The site on CutA, a divalent-cation tolerance protein from Bdellovibrionota, poses a mixed chemical problem. A partly hydrophobic helical face runs alongside strands and loops where aromatic rings lie among carboxylates, so a binder has to cover the greasy parts without leaving polar groups buried and unpaired. Every structure and outcome here is a computed prediction, untested by experiment.

The target sequence: METRVILVTCPTNEIAETIARSVVEARLAACVNLISEVKSIYRWQEKVQEDQEVLLVIKSNATKLGELEKHILELHPYDTPEFVALSPSYVNPKYSTWISNEL

The starting nanobody, numbered sequentially along its chain: EVQLVESGGGLVQAGGSLRLSCAASGFTISAVITYWYRQAPGKEREWVAAIFKKGNTFYADSVKGRFTISRDNSKNTVYLQMNSLKPEDTAVYYCNVHALASPRSVESYWGQGTQVTVSS

Structure prediction before any mutation:
């Protein structure tokens, strides 16, 4: 019932779209926004690295979170993929009802 | 050193079948995500099937139920079984792989393509 917004980064548009479609089709997410051309800056092997990624903004709820994570980790190409769930302080009721109905 | 070689294309009548192969060398096919793409004359390249590292498969709506992607790890090869072929399936078919390069990046490799022509 409680809405969750989940952030996941993917290495390419194709992989991001495949994962996004899969979680919506499985009713683990109501909606996924894909934000392309995200510049990611991080440390690897004692050096600062830069890569271009795609950010998934996933709309789901607390009851689906465990199943959603398992699904994404099964597909994700990274060894240590990002899966960060946020609890919004407020969601307009019409939108939160729609999310619940699509899960 | 890294190579992908597609084969199995050809001319086939509508309703027929073909099996495409994508043989990999220089890396292990089960460690990558593989997509099959196609490009018809005058059209953009589009993906049609994918197989992920743990064997999960995905298909474009236009081919779902007719095409099957599979992988044989002992032969380091990915296949695309194409049944009930239509003239609209006429295209050059490419395999494409995504291999982990760092914790947050992949490298992408493409084959040269194999022509599939479906006559009416």
């Amino acid at each position: 019932m409680e809405t969750r917004v989940i952030l996941v980064t993917c290495p390419t548009n194709e992989i991001a779209e495949t994962i996004a479609r899969s979680v919506v089709e499985a009713r683990l997410a109501a909606c996924v926004n894909l934000i392309s051309e995200v510049k990611s800056i991080y440390r690897w092997q004692e050096k600062v690295q830069e890569d271009q990624e795609v950010l998934l903004v996933i709309k789901s709820n607390a009851t689906k979170l465990g199943e959603l994570e398992k699904h994404i980790l099964e597909l994700h190409p990274y060894d240590t993929p990002e899966f960060v769930a946020l609890s919004p302080s407020y969601v307009n009721p019409k939108y939160s009802t729609w999310i619940s109905n699509e899960l | 050193e890294v190579q992908l070689v597609e084969s199995g294309g050809g001319l086939v009548q509508a309703g027929g079948s073909l099996r495409l192969s994508c043989a990999a060398s220089g890396f292990t096919i089960s460690a990558v995500i593989t997509y099959w793409y196609r490009q018809a004359p005058g059209k953009e390249r589009e993906w049609v099937a994918a197989i992920f590292k743990k064997g999960n498969t995905f298909y474009a709506d236009s081919v779902k139920g007719r095409f099957t992607i599979s992988r044989d790890n002992s032969k380091n090869t990915v296949y695309l079984q194409m049944n009930s072929l239509k003239p609209e399936d006429t295209a050059v078919y490419y395999c494409n792989v995504h291999a982990l390069a760092s914790p947050r990046s992949v490298e992408s490799y493409w084959g040269q393509g194999t022509q599939v022509t479906v006559s009416s």

The binder's I33 and Y35 in CDR1, with F52 and F58 in CDR2, cover the target's helical face around I15, T18 and L75. CDR3 reaches across to the target's Y42, W44 and Y78. Mutations are always in the binder, and each design is made from the baseline, the best design so far, and compared with it.

The bottom line on P103E+R104T+S105L, all in CDR3, is poorer predicted binding. The binder's R104 forms salt bridges with target E53 and E82, hydrogen-bonds to T9 and lies against Y42 and Y78. Threonine still reaches Y42 and keeps the backbone bond to Y78, but the salt bridges go, which probably outweighs the small gains elsewhere.

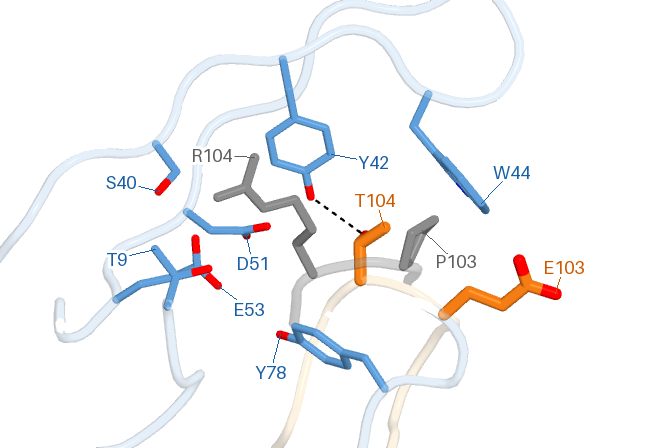
R104T and P103E near target Y42, W44, E53 and Y78, with old side chains gray, new ones orange and target residues blue. In every panel, a dashed line is a polar contact in that particular model; the description keeps to bonds found in a majority of the models.

With F58D+S105Q+V106S, the binder's predicted hold loosens greatly. F58 covers target T18, S22 and L75, whereas aspartate only grazes that patch, and serine largely gives up valine's contact with target P11. Q105 gains a hydrogen bond to target D51, but the pose shifts, plausibly for want of nonpolar packing.

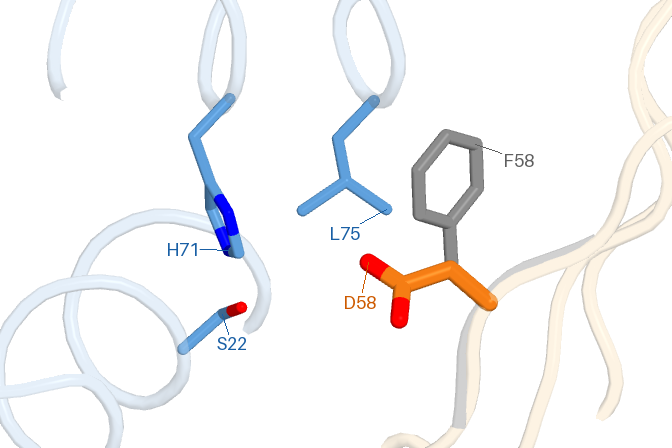
F58D near target S22, H71 and L75, with the old binder laid onto the new pose.

With Y35K+F52M+S105D introduced, the computed affinity falls sharply, and the binder has no reliable placement. In the baseline, Y35 hydrogen-bonds to target T18 and the backbone of E14 and I15, while F52 rests on T18 and L75. Flexible chains probably make poor substitutes for these rigid rings.

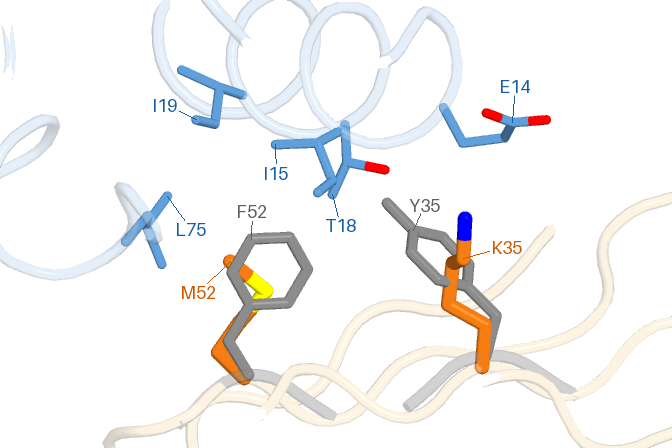
Y35K and F52M laid onto the baseline pose, near target E14, I15, T18 and L75.

Upon S102Y+V106W, the modelled complex forms far less readily. Serine's hydrogen bond to target Y42 and contact with W44 vanish, and tyrosine finds no lasting partner. Tryptophan spreads from target P11 onto P77 and Y78, but the binder's L100 loses Y78, suggesting that the added bulk crowds the loop.

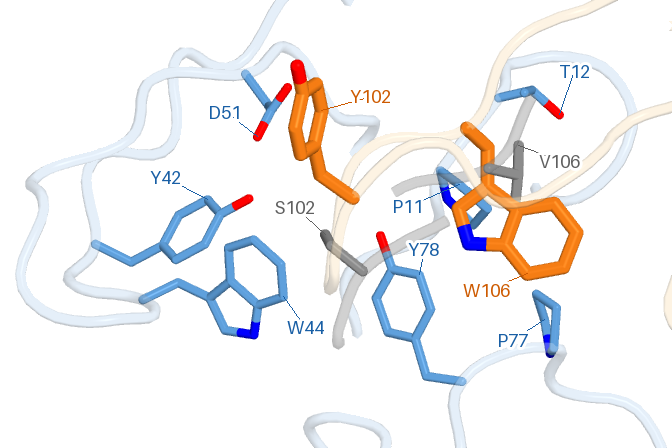
V106W and S102Y near target P11, Y42, W44, P77 and Y78.

R104P+S105V gives a much worse predicted binder. Proline still lies against target Y42, E53 and Y78, and valine, like the serine before it, is peripheral. The salt bridges and the bond to target T9 are gone, so filling the arginine's space does not appear to replace its chemistry.

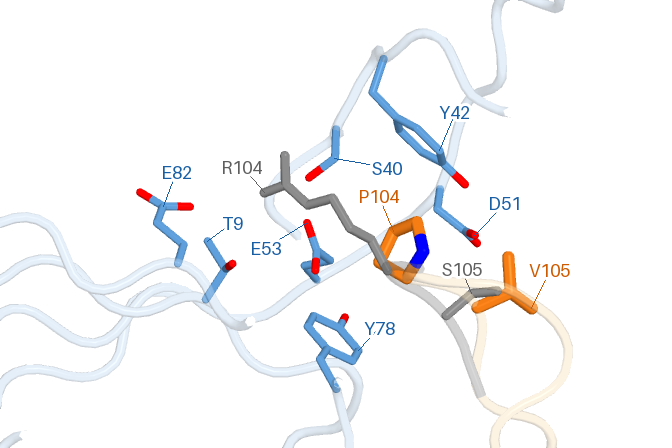
R104P and S105V near target T9, Y42, E53, Y78 and E82.

Provided L100Y+V106I is present, the binder's hold is expected to loosen greatly. L100 and V106 normally rest on target Y78 and P11. Both replacements are larger and may not fit, but without a trustworthy pose the contacts cannot tell us.

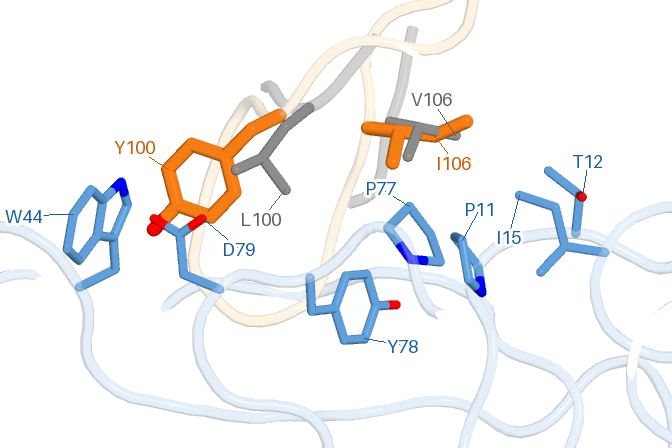
V106I and L100Y near target P11, P77 and Y78.

For H98G+L100H+R104L, the bottom line is much poorer predicted binding, with no settled pose. Glycine removes the ring that sits on target T12 and I15, histidine puts a polar group where leucine meets Y78, and L104 cannot pair with the target's glutamates. Any of these could be responsible.

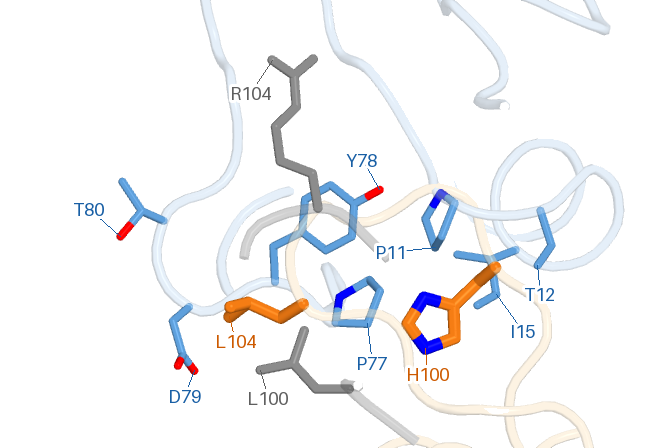
R104L and L100H laid onto the baseline pose, near target P77, Y78 and D79.

With F58R+S102Y+S105P, the modelled hold loosens drastically and the placement becomes uncertain. A charge replaces the ring over target L75, a bulky ring replaces the serine beside target Y42, and proline restricts the CDR3 backbone. Their effects cannot be separated.

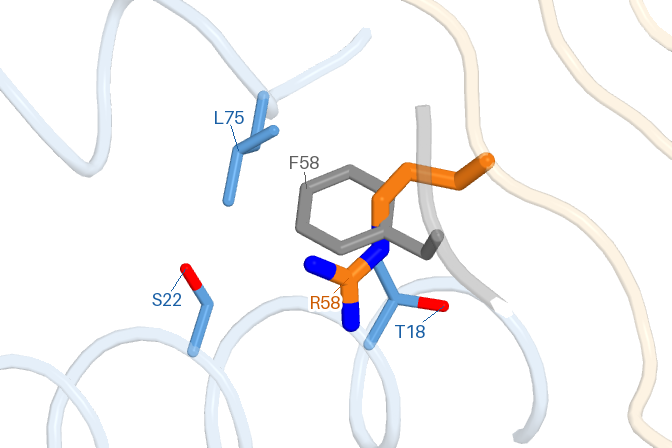
F58R near target T18, S22 and L75.

With S102N+R104E+V106R introduced, the predicted affinity drops steeply, and no convincing complex emerges. The likeliest cause is the charge reversal at 104, which would set a carboxylate against target E53 and E82. Arginine also seems ill suited to valine's nonpolar seat on target P11.

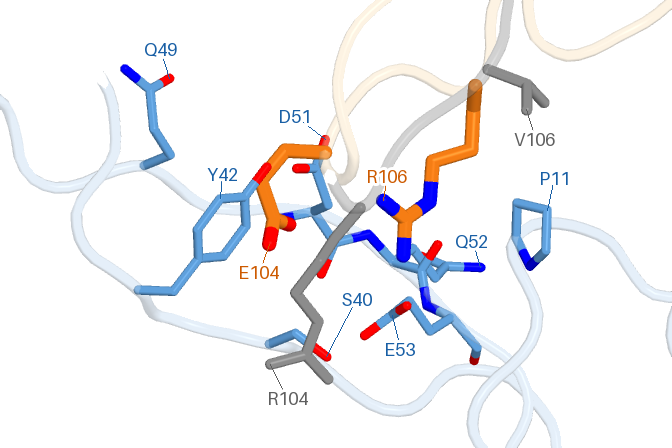
R104E and V106R laid onto the baseline pose, near target P11, Y42, D51 and E53.

Upon Y35D+F58I, the complex is predicted to form much less readily, again without a dependable pose. Aspartate is probably too short for tyrosine's hydrogen bonds and brings negative charge toward target E14. Isoleucine stays hydrophobic but lacks the flat face that F58 lays across target T18, S22 and L75.

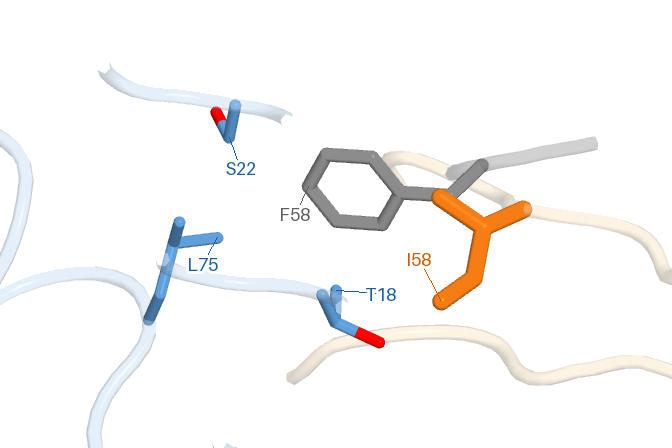
F58I near target T18, S22 and L75.

A101S+S105G makes a better predicted binder and becomes the baseline. Position 101 has no persistent target contact before or after, and 105 still only brushes target D51 and Y78. The gains are in their neighbours: S102 now hydrogen-bonds to target D51, the R104 backbone bonds to target Y42, and H98 reaches target E14. Glycine's backbone freedom may let CDR3 settle better, though the serine could contribute too.

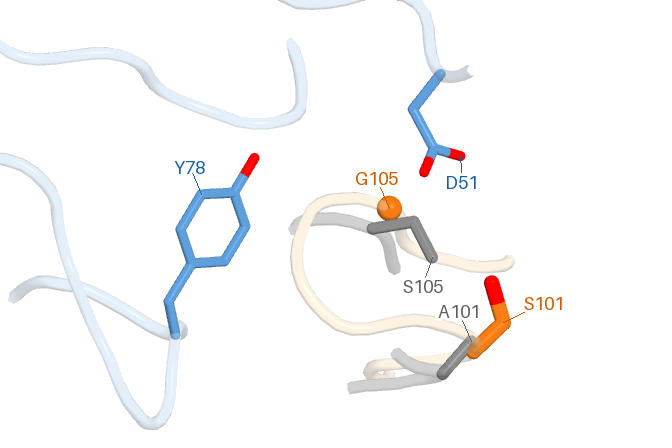
S105G and A101S near target D51 and Y78.

Provided Y35D+L100M is present, the computed hold loosens severely. D35 has no stable contact where tyrosine bonded to target E14 and T18, and methionine moves from leucine's partner, target Y78, to D79. The binder's P103 gains backbone bonds to target D79 and T80, but H98 leaves T12 and E14, and K54 loses the salt bridge to target E74 that it has in this baseline. CDR3 seems to find new partners at the expense of the helical face.

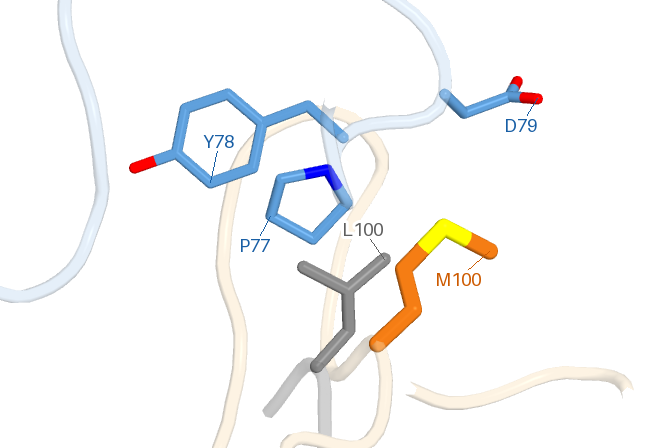
L100M near target P77, Y78 and D79.

The bottom line on Y35G+F58V+G105S is far poorer predicted binding. Glycine abandons tyrosine's contacts, and valine keeps only target T18 from phenylalanine's patch. The restored serine hydrogen-bonds to target Y42, but that apparently cannot make up for removing both rings from the helical face.

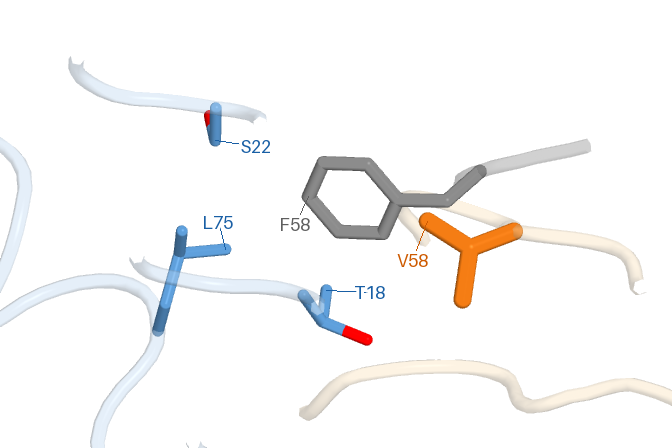
F58V near target T18, S22 and L75.

With N56H+H98N+V106F, the predicted hold loosens. H56 adds a hydrogen bond to target E74, and F106 extends from target P11 to I15 and P77. However, N98 hardly reaches target T12, where histidine lay against T12, E14 and I15. That loss may be decisive, or the larger side chains may carry a cost their contacts do not show.

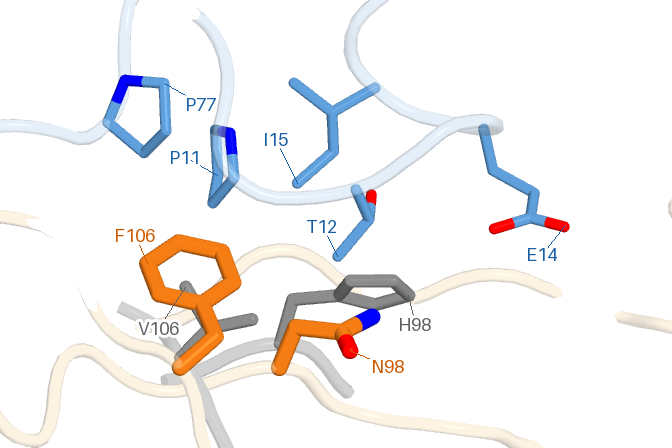
V106F and H98N near target P11, T12, E14, I15 and P77.

With F52L+K54R+G105L introduced, the modelled affinity falls a long way, leaving no credible pose. Arginine could in principle keep lysine's salt bridge to target E74. Suspicion therefore falls more on losing the ring over target T18 and L75, or on giving up glycine's flexibility.

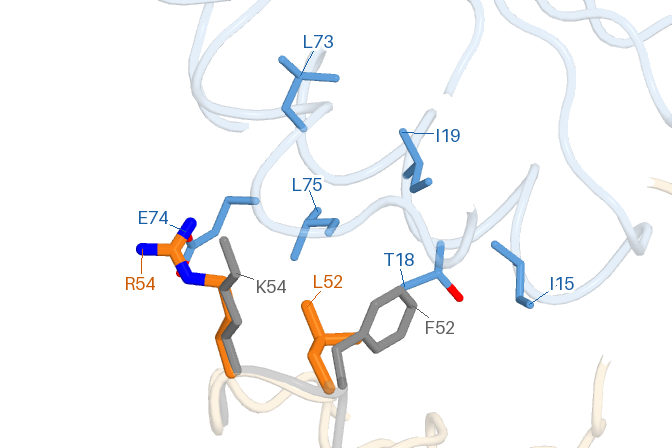
F52L and K54R laid onto the baseline pose, near target T18, E74 and L75.

Upon K54D+N56K+S102F, the predicted complex forms far less readily and its geometry is unresolved. Aspartate would face target E74 with a like charge, lysine brings a charge beside L75, and phenylalanine cannot make serine's hydrogen bond to D51. Each is a plausible liability.

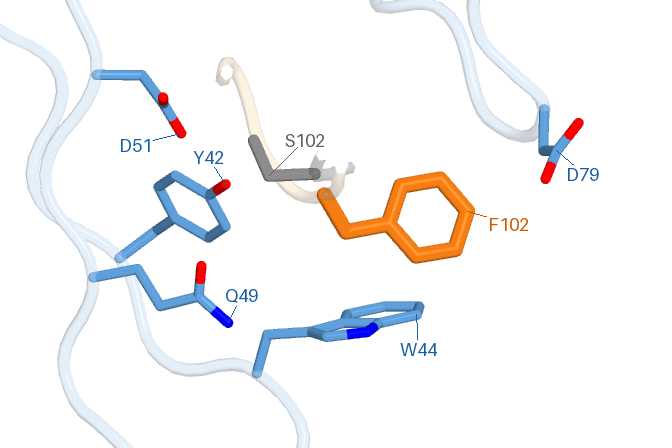
S102F laid onto the baseline pose, near target Y42, W44 and D51.

F52L+P103V+R104L yields a far worse predicted binder that cannot be placed reliably. It removes the ring over target L75, the proline against Y42 and W44, and the charge paired with E53 and E82. The result fits the earlier replacements at 52 and 104 without isolating either.

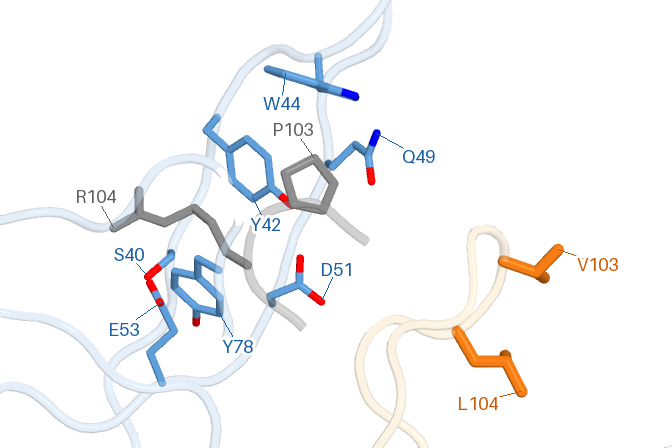
R104L and P103V laid onto the baseline pose, near target Y42, W44, E53 and Y78.

Provided K53G+F58W is present, the hold is expected to loosen sharply. Glycine loses lysine's hydrogen bond to the backbone of target P77. Tryptophan keeps target L75 but trades T18 and S22 for H71, while the binder's Y35 loses its bonds to E14 and T18. The bigger ring may be prying the binder off that helix.

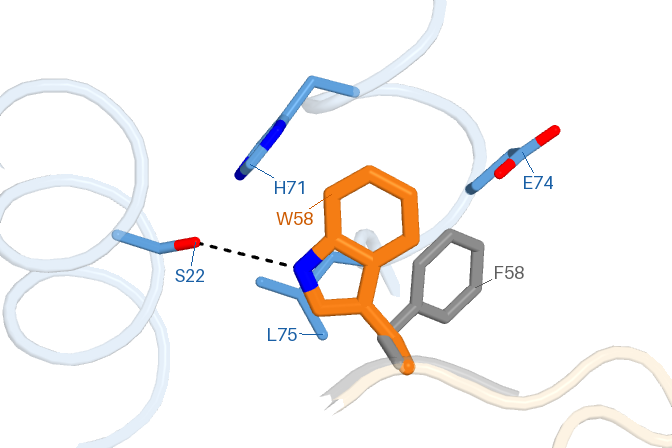
F58W near target S22, H71 and L75, with the old binder laid onto the new pose.

For H98Q+S102T+S108Q, the bottom line is improved predicted binding, and the design becomes the baseline. Q98 keeps histidine's packing on target T12, E14 and I15 and adds hydrogen bonds to T12 and E14, presumably because its amide reaches farther than asparagine's did. T102 keeps the bond to target D51 while adding one to Y42 and packing against W44, as suits a hydroxyl with a methyl beside it. Q108 merely skims the target, and the binder's framework Y37 gains a bond to target E14. The contacts point to 98 and 102, though neither is tested alone.

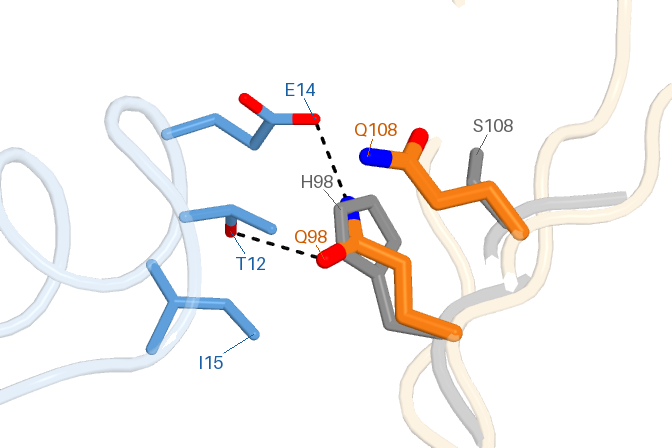
H98Q and S108Q near target T12, E14 and I15.

The best design overall carries H98Q+A101S+S102T+S105G+S108Q, all in CDR3. It is predicted to bind far better than the start, with a confidently modelled interface.

Its sequence: EVQLVESGGGLVQAGGSLRLSCAASGFTISAVITYWYRQAPGKEREWVAAIFKKGNTFYADSVKGRFTISRDNSKNTVYLQMNSLKPEDTAVYYCNVQALSTPRGVEQYWGQGTQVTVSS

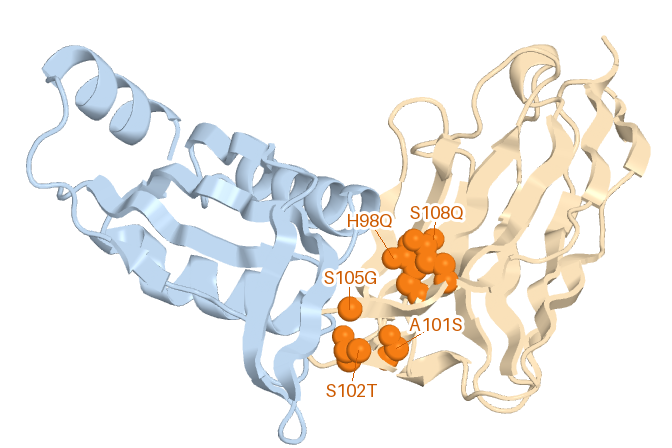
The whole final complex, with the target pale blue, the binder pale orange and the side chains that differ from the start as orange spheres.

Because the mutations come in groups, the preferences at individual positions are inferences. On the target's helical face, the predictions favor tyrosine at binder position 35 for its hydrogen bonds, phenylalanines at 52 and 58 over T18 and L75, and lysines at 53 and 54 for the P77 backbone and E74. In CDR3 they favor arginine at 104 against target E53 and E82, glutamine at 98 for T12 and E14, and a small hydroxyl side chain at 102 among Y42, W44 and D51. Around these they favor modest nonpolar residues at 100, 103 and 106, and a loop with serine at 101 and glycine at 105. They argue against acids facing the target's carboxylates, losing or enlarging the rings on the helical face, and aromatic bulk at 100, 102 or 106, even where it adds contacts.